# Fitting a minibinder to an M24 family metallopeptidase

The surface covered by the binder was a long strand near the target's N-terminus and a largely hydrophobic patch beside it, formed partly by the C-terminal tail. The target was an M24 family metallopeptidase sequence from an Anaerolineae bacterium, possibly one domain of the protein. An 82-residue minibinder paired its second strand with the target's strand and laid its first helix across the patch. All structures and binding outcomes here were computed, and none was measured.

Target: MDWGCIVDGYSSDITRTFAVGEIDAESRRMYETVKLANEQGVCASGPDVLCEAVDTAARDVIDDSGYGEYFIHRTGHGLGIEGHEPPSMMQGNTEPLRPGNLFTVEPGIYIPGKGGVRIEDDIYITETGYRCLTSFTRELITVG

Starting binder: QDFDVEEELYSIEQRLMSKVIKILEEAYDKGLDEEEIVEAAEEALEESDFLGSGSVEPLYNKDGGFLFNISHSFVVRLFASR

Predicted starting complex, target first:
Amino acid sequence: MDWGCIVDGYSSDITRTFAVGEIDAESRRMYETVKLANEQGVCASGPDVLCEAVDTAARDVIDDSGYGEYFIHRTGHGLGIEGHEPPSMMQGNTEPLRPGNLFTVEPGIYIPGKGGVRIEDDIYITETGYRCLTSFTRELITVG
Amino acid sequence: QDFDVEEELYSIEQRLMSKVIKILEEAYDKGLDEEEIVEAAEEALEESDFLGSGSVEPLYNKDGGFLFNISHSFVVRLFASR
């Protein structure tokens, strides 16, 4: 049996959005849009993919839905001991992803006076693809 | 024995989110308002024994909103074989 010592760690980030009580059809549409954007950003991830392409994959979903003006931040950022580190999943970052990169995919829609949705997962790049480290359901949970 | 980081994270996520769900349910049943719900959920997150911190926010000044954003950051230890 091999025992390792704990040498390094990382900050893991997860965000889920919950509904309390009945929400209207537009709020459901906002949620489903962000869920799809998250899925597209995650699925775009892989070695040699440019960081901006991850952002584009998520952002295109939200733009196509008509909510683009309300997606007001980058799609993600790197994770390490300190939390928010490079690389950033954002337009203009042409760095290719490499095995061992660890970052968030966290698209969101925030409409003043109505509400917001953010769904955040952590992605690790392997030699051949990606692994999503966070696993809590992305289905909308409604309380009440 | 090998330590599976993904299984550790899964266990943490399930316990964290189940605790939040239960608190939201109890708050709803008691008729707490939005701010009281946020406060109760944040207190529950602070009482967890995970390495990290969490927050519960209604987003974008939503006094009438029914969506709650629950975020948590925590340190996941990585094991390396020697």
């Amino acid at each position: 049996m091999d025992w390792g010592c704990i040498v390094d760690g990382y900050s893991s980030d997860i965000t889920r959005t919950f509904a309390v009580g009945e929400i209207d059809a537009e709020s459901r549409r906002m949620y489903e849009t962000v869920k799809l954007a998250n899925e597209q950003g995650v699925c775009a991830s892989g070695p040699d993919v440019l960081c901006e392409a991850v952002d584009t994959a998520a952002r295109d979903v939200i733009d196509d839905s008509g909510y683009g003006e309300y997606f007001i931040h980058r799609t993600g950022h790197g994770l390490g001991i300190e939390g928010h580190e490079p690389p950033s999943m954002m337009q203009g970052n042409t760095e290719p992803l490499r095995p061992g990169n660890l970052f968030t995919v966290e698209p969101g829609i925030y409409i003043p006076g109505k509400g917001g949705v953010r769904i955040e997962d952590d992605i690790y790049i392997t030699e051949t693809g990606y692994r999503c480290l966070t696993s809590f359901t992305r289905e909308l949970i409604t309380v009440g | 024995q090998d330590f599976d980081v993904e299984e550790e994270l899964y266990s943490i996520e399930q316990r964290l989110m189940s605790k939040v769900i239960k608190i939201l349910e109890e708050a709803y049943d008691k008729g707490l308002d939005e701010e009281e719900i946020v406060e109760a959920a944040e207190e529950a997150l602070e009482e967890s024994d995970f390495l990290g911190s969490g927050s519960v926010e209604p987003l974008y000044n939503k006094d009438g909103g029914f969506l709650f954003n629950i975020s948590h950051s925590f340190v996941v230890r990585l094991f390396a074989s020697r």

Each trial modified the current lead, initially the starting binder. Position numbers in substitutions always refer to the binder.

## The helix and the paired strand

Trial 1 combined three helix substitutions: E to Y at position 6, Y to H at 10 and E to N at 13. Binder E6 had formed a salt bridge with target R131, and binder Y10 had grazed target S135. Binder E13 had packed against target I14, T134 and F136 and hydrogen-bonded to S135 and the backbone of S135 and F136. Together, the substitutions appeared to disfavor predicted binding. The histidine gained a hydrogen bond to target S135, but the salt bridge vanished and the asparagine kept only target I14. Either loss could have contributed.

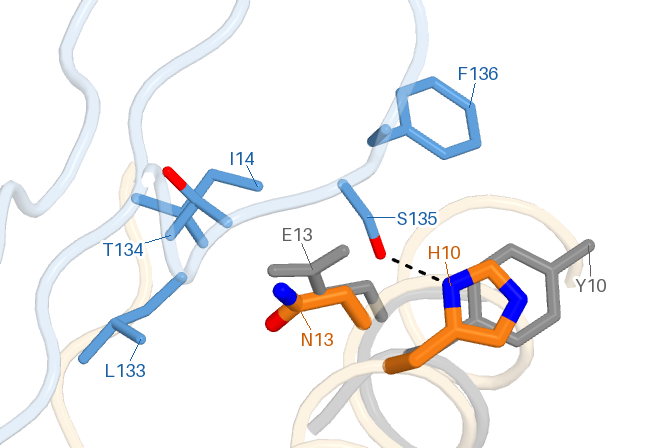
E to N at 13 and Y to H at 10 near target I14, S135 and F136, with old side chains gray, new ones orange and target residues blue. Dashes in these pictures mark polar contacts in a single prediction; the text goes by what most predictions agree on, which may be fewer bonds.

Trial 2 changed only E to D at position 13, the center of that hydrogen-bond network. Predicted binding was lower. Aspartate retained target I14 and one bond to the S135 backbone but lost T134 and F136. Since the charge was unchanged, glutamate's extra reach probably mattered.

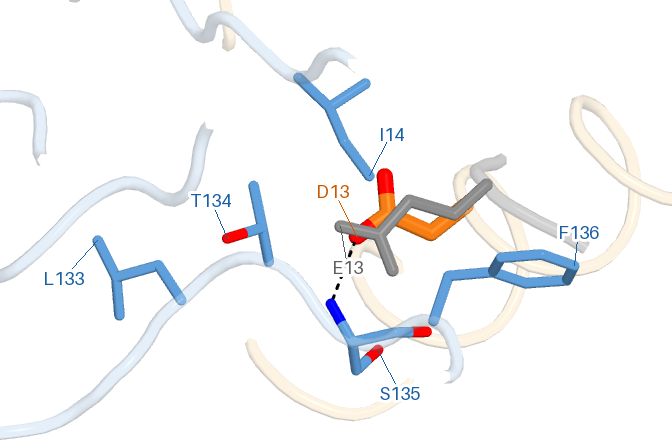
E to D at 13, with target I14, T134, S135 and F136.

Trial 3 substituted F to V at position 68, a strand residue that paired with the backbone of target F18 and packed against target V20. The variant performed on par with the current lead in the prediction and was not kept. Valine preserved the pairing, while binder F66 took up contact with target V20, perhaps making the ring dispensable.

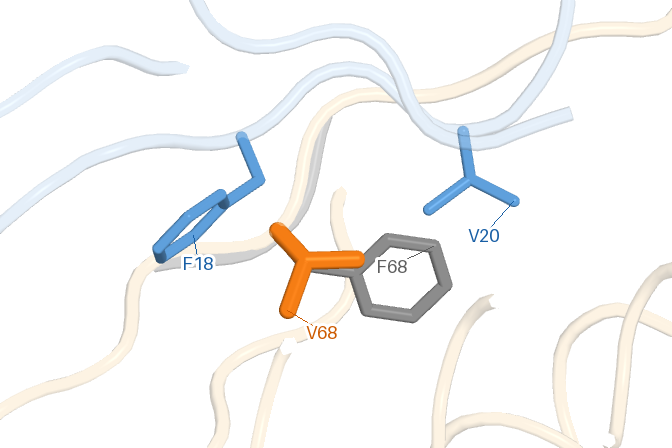
F to V at 68, with target F18 and V20.

Trial 4 changed A to G at position 27, a helix site with no stable target contact. The substitution was predicted to be neutral for binding and was not kept. Glycine made no contact either, so the interface apparently lost nothing.

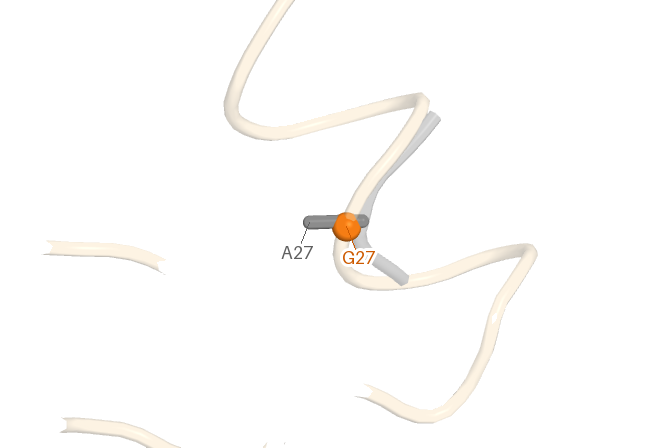
A to G at 27, with no target residue near enough to draw.

Trial 5 substituted L to W at position 24, where the helix nestled among target F18, V20 and V143. On its own, this appeared to strongly disfavor predicted binding. The model could no longer place the binder with confidence. Tryptophan, although hydrophobic, was plausibly too bulky for a space that suited leucine.

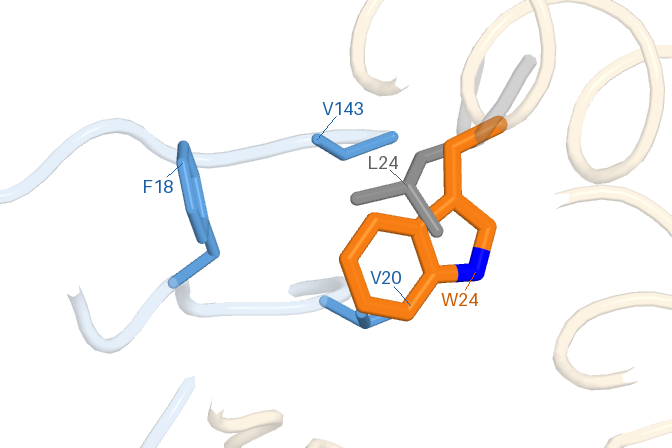
L to W at 24, with target F18, V20 and V143.

Trial 6 combined L to Q at position 9, L to K at 24 and F to Y at 66. The first leucine had touched target L133 and T134, the second had occupied the same hydrophobic space, and the phenylalanine had paired with target V20. Predicted binding was far lower, again without a reliable pose. Placing polar groups on greasy surfaces was a likely cause, though no substitution could be blamed alone.

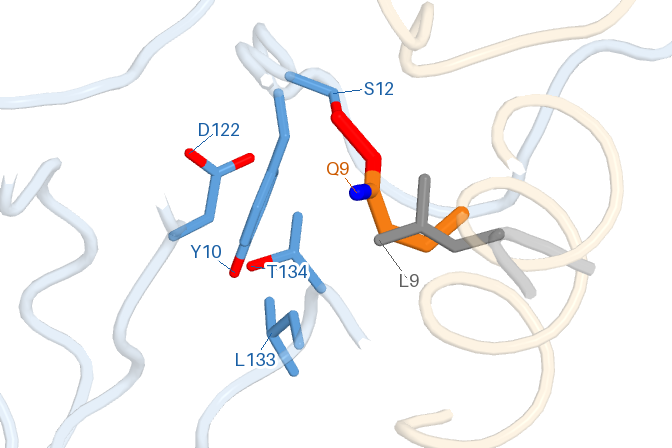
L to Q at 9, with target Y10, L133 and T134.

Trial 7 introduced D to I at position 2, Y to T at 60 and F to D at 68. Binder D2 had made no stable contact, Y60 had brushed target G113 and G115, and F68 had paired with target F18. The variant was predicted to perform worse than the current lead. The binder adopted a different pose, with the isoleucine on target Y124 and L133 and the aspartate out of contact. Unlike valine, aspartate is charged and a poor strand former, which may have unsettled the pairing.

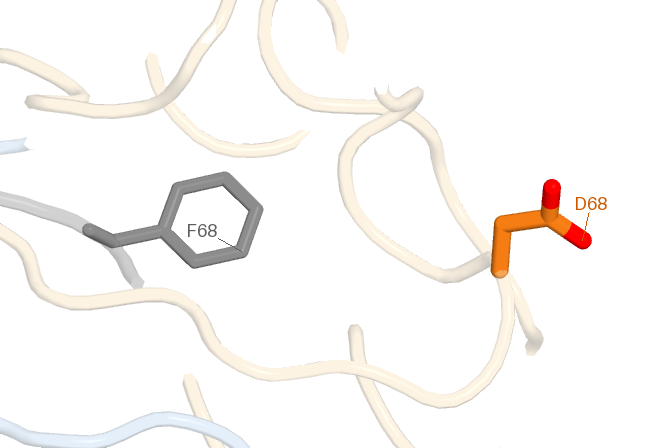
F to D at 68, with the old binder overlaid on the new pose and no target residue near enough to draw.

## The rim of the interface

Trial 8 combined E to Q at position 25, N to S at 61 and N to T at 69. Binder E25 had packed against target V143, N61 in the first strand had lacked stable contacts, and N69 had skimmed target T15, R16, T17 and R118. The set was predicted to be beneficial for binding, and all three substitutions entered the current lead.

The glutamine added a hydrogen bond to the backbone of target G144. The serine packed against target I23 and hydrogen-bonded to D24, while the threonine, a good strand former, bonded to target T17. In a binder loop, V56 settled against target Y110 and G116, and E57 paired with target G116. The added hydrogen bonds probably helped, but their separate contributions were unknown.

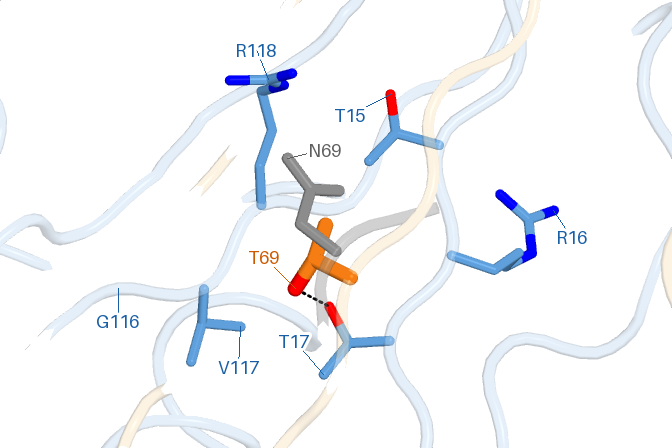
N to T at 69, with target T15, R16, T17 and R118.

Trial 9 substituted A to V at position 80, a loop residue that lightly touched target W3 and V7. Taken alone, it appeared to disfavor predicted binding. Valine only grazed target G4, C5 and I6, while the distant binder loop traded its G116 contacts for others. The local contacts offered no clear explanation.

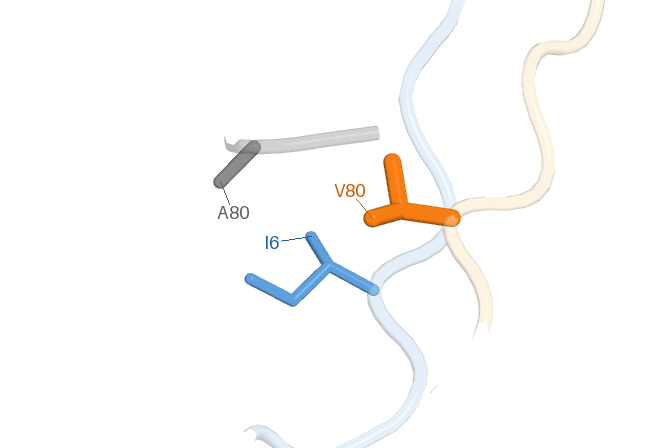
A to V at 80 near target I6, with the old binder overlaid on the new pose.

Trial 10 combined Y to N at position 28, K to N at 62 and G to R at 64. Binder Y28 had rested on target G21 and G144, K62 had packed and hydrogen-bonded with target D24, and G64 had barely reached target E22. Predicted binding was far lower. The arginine gained a salt bridge and backbone pairing with target E22, but position 28 touched only target V20 and position 62 lost its hold on target D24. Those losses seemingly outweighed the gain.

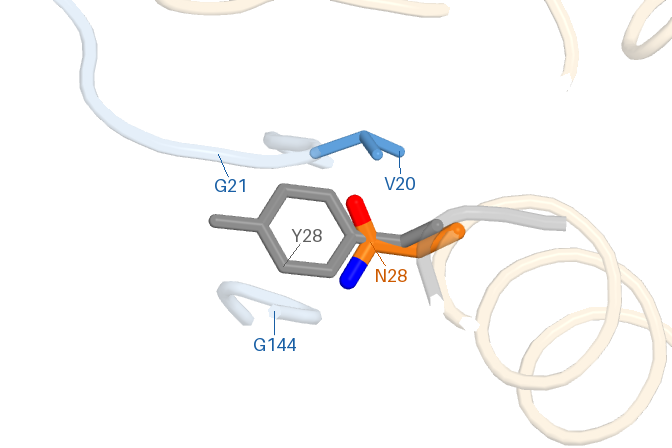
Y to N at 28, with target V20, G21 and G144.

Trial 11 introduced Y to R at position 10, E to M at 57 and L to K at 67. The tyrosine had grazed target S135, the glutamate had paired with target G116, and the leucine had packed among target T17, A19, I23, S27 and L140. The variant performed worse than the current lead in the prediction. The pose shifted, the G116 pairing disappeared and the lysine made no stable contact. A charge probably suited this largely nonpolar niche poorly, although it was not tested alone.

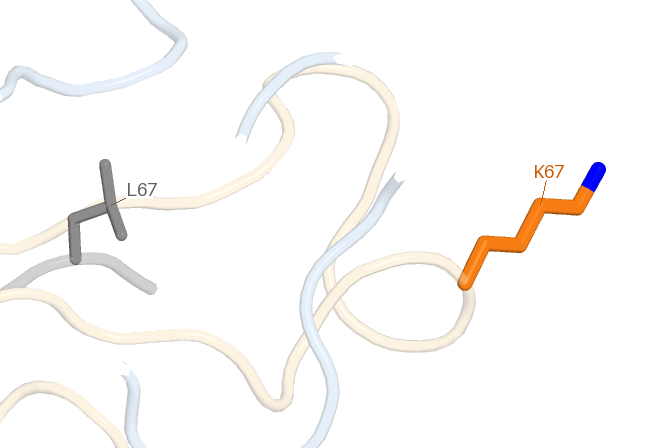
L to K at 67, with the old binder overlaid on the new pose and no target residue near enough to draw.

## Along the helix and strand again

Trial 12 substituted I to F at position 21, a helix residue packed against target F18 and I141. This was predicted to be detrimental to binding. The ring also reached target V143, but binder L24 lost target V20, suggesting that the extra bulk disturbed neighboring packing.

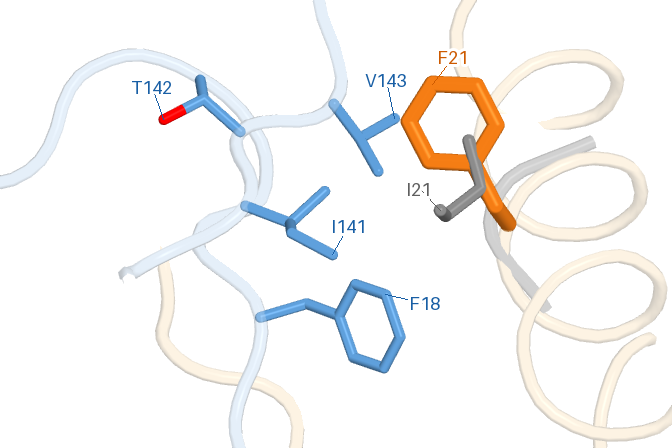
I to F at 21, with target F18, I141 and V143.

Trial 13 combined V to P at position 5, E to L at 6 and Y to F at 28. The old residues had respectively touched target Y10, formed the R131 salt bridge and rested on target G21 and G144. The combination appeared to disfavor predicted binding. Phenylalanine kept both glycine contacts, but leucine could form no salt bridge and proline moved to target G4. The lost charge pair or proline's strain on the helix may have been responsible.

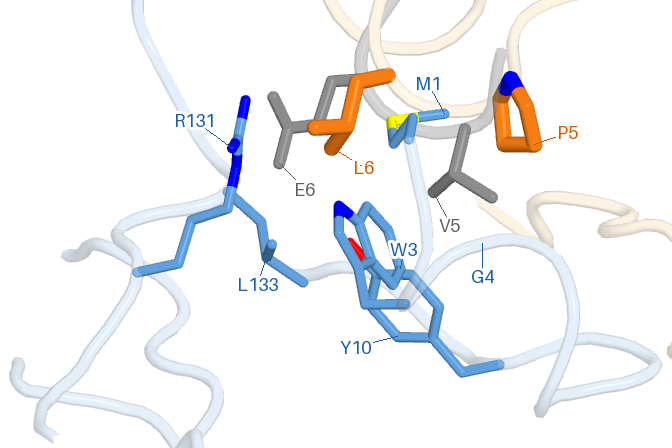
E to L at 6 and V to P at 5, with target G4, Y10, R131 and L133.

Trial 14 changed A to S at position 80, beside target W3 and V7. Predicted binding held steady, and the substitution was not kept. Serine made no stable contact. Given the valine result, small size may have mattered more here than polarity.

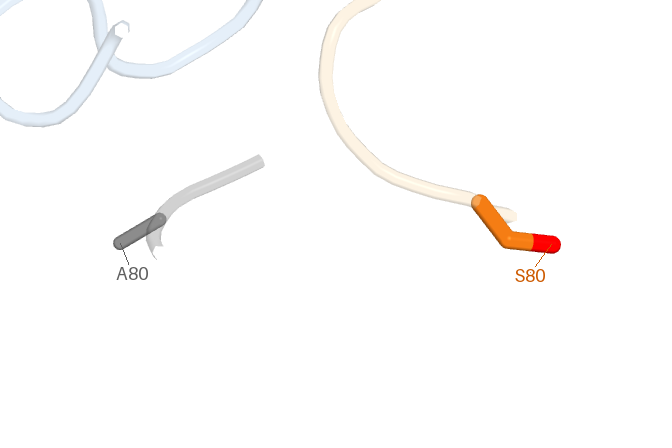
A to S at 80, with the old binder overlaid on the new pose and no target residue near enough to draw.

Trial 15 combined E to D at position 13, S to L at 61 and R to E at 77. These residues had respectively anchored the network around target S135, hydrogen-bonded to target D24 and brushed target G9. The variant was predicted to perform far worse than the current lead. Aspartate again fell short of target F136, leucine forfeited the D24 bonds, and glutamate lay near the like-charged target D8. These effects plausibly added up.

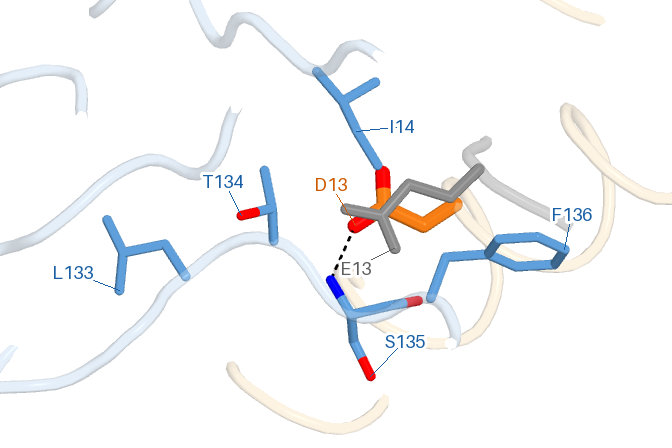
E to D at 13, with target I14, T134, S135 and F136.

Trial 16 substituted Y to K at position 10, which had only light contact with target S135. The model rated it detrimental to binding. Lysine grazed the same residue, so local contacts did not explain the result. Farther away, binder V56 lost its packing and binder S61 lost its bond to the target D24 backbone.

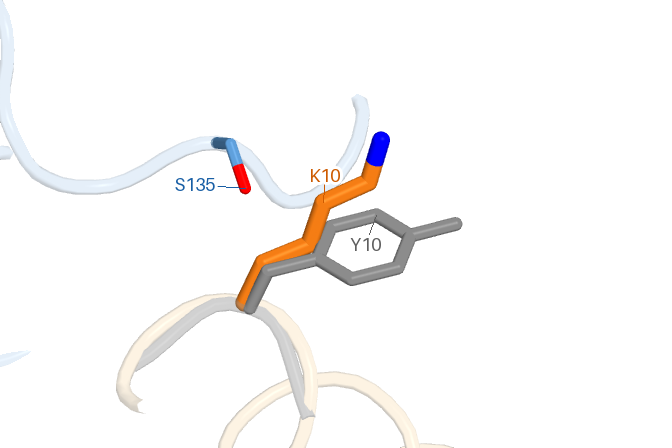
Y to K at 10, with target S135.

Trial 17 changed I to V at position 70, a strand residue that paired with target R16 and packed against target F18. On its own, the substitution appeared to favor predicted binding, and it was kept. Valine preserved the pairing but lost the F18 contact, while binder S61 gained packing against target D24. The smaller side chain may have eased crowding, though the contacts did not establish this.

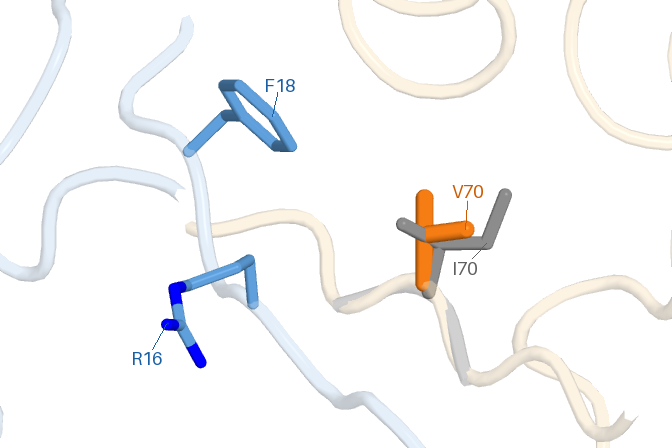
I to V at 70, with target R16 and F18.

## The whole interface

The best design carried E to Q at position 25, N to S at 61, N to T at 69 and I to V at 70. It was predicted to bind far better than the starting binder, with a confidently modelled interface.

Final binder: QDFDVEEELYSIEQRLMSKVIKILQEAYDKGLDEEEIVEAAEEALEESDFLGSGSVEPLYSKDGGFLFTVSHSFVVRLFASR

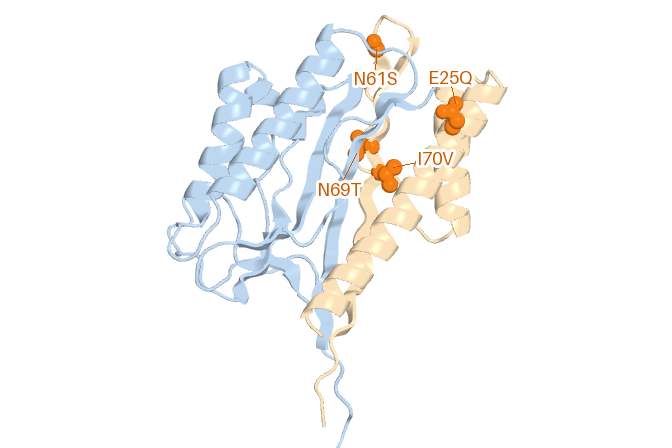
The final complex, with the target pale blue, the binder pale orange and side chains that differ from the start as orange spheres.

The predictions favored continuous backbone pairing between binder positions 66 to 78 and the target strand from V20 to D8. Valine was tolerated at 68 and preferred to isoleucine at 70, while designs with aspartate at 68 or lysine in place of leucine at 67 fared worse.

On the helix, they favored moderately sized hydrophobic residues around target F18: isoleucine at 21 and leucine at 24, alongside the untested M17. Bulky aromatics at 21 and 24 were disfavored. Position 13 called for glutamate's reach toward target S135 and F136, and position 10 for tyrosine over lysine. Evidence from combined substitutions also supported glutamate at 6, opposite target R131, and an aromatic residue at 28.

At the rim, the predictions favored a small residue at 80 and, as a group, uncharged hydrogen-bonding side chains at 25, 61 and 69, facing target G144, D24 and T17.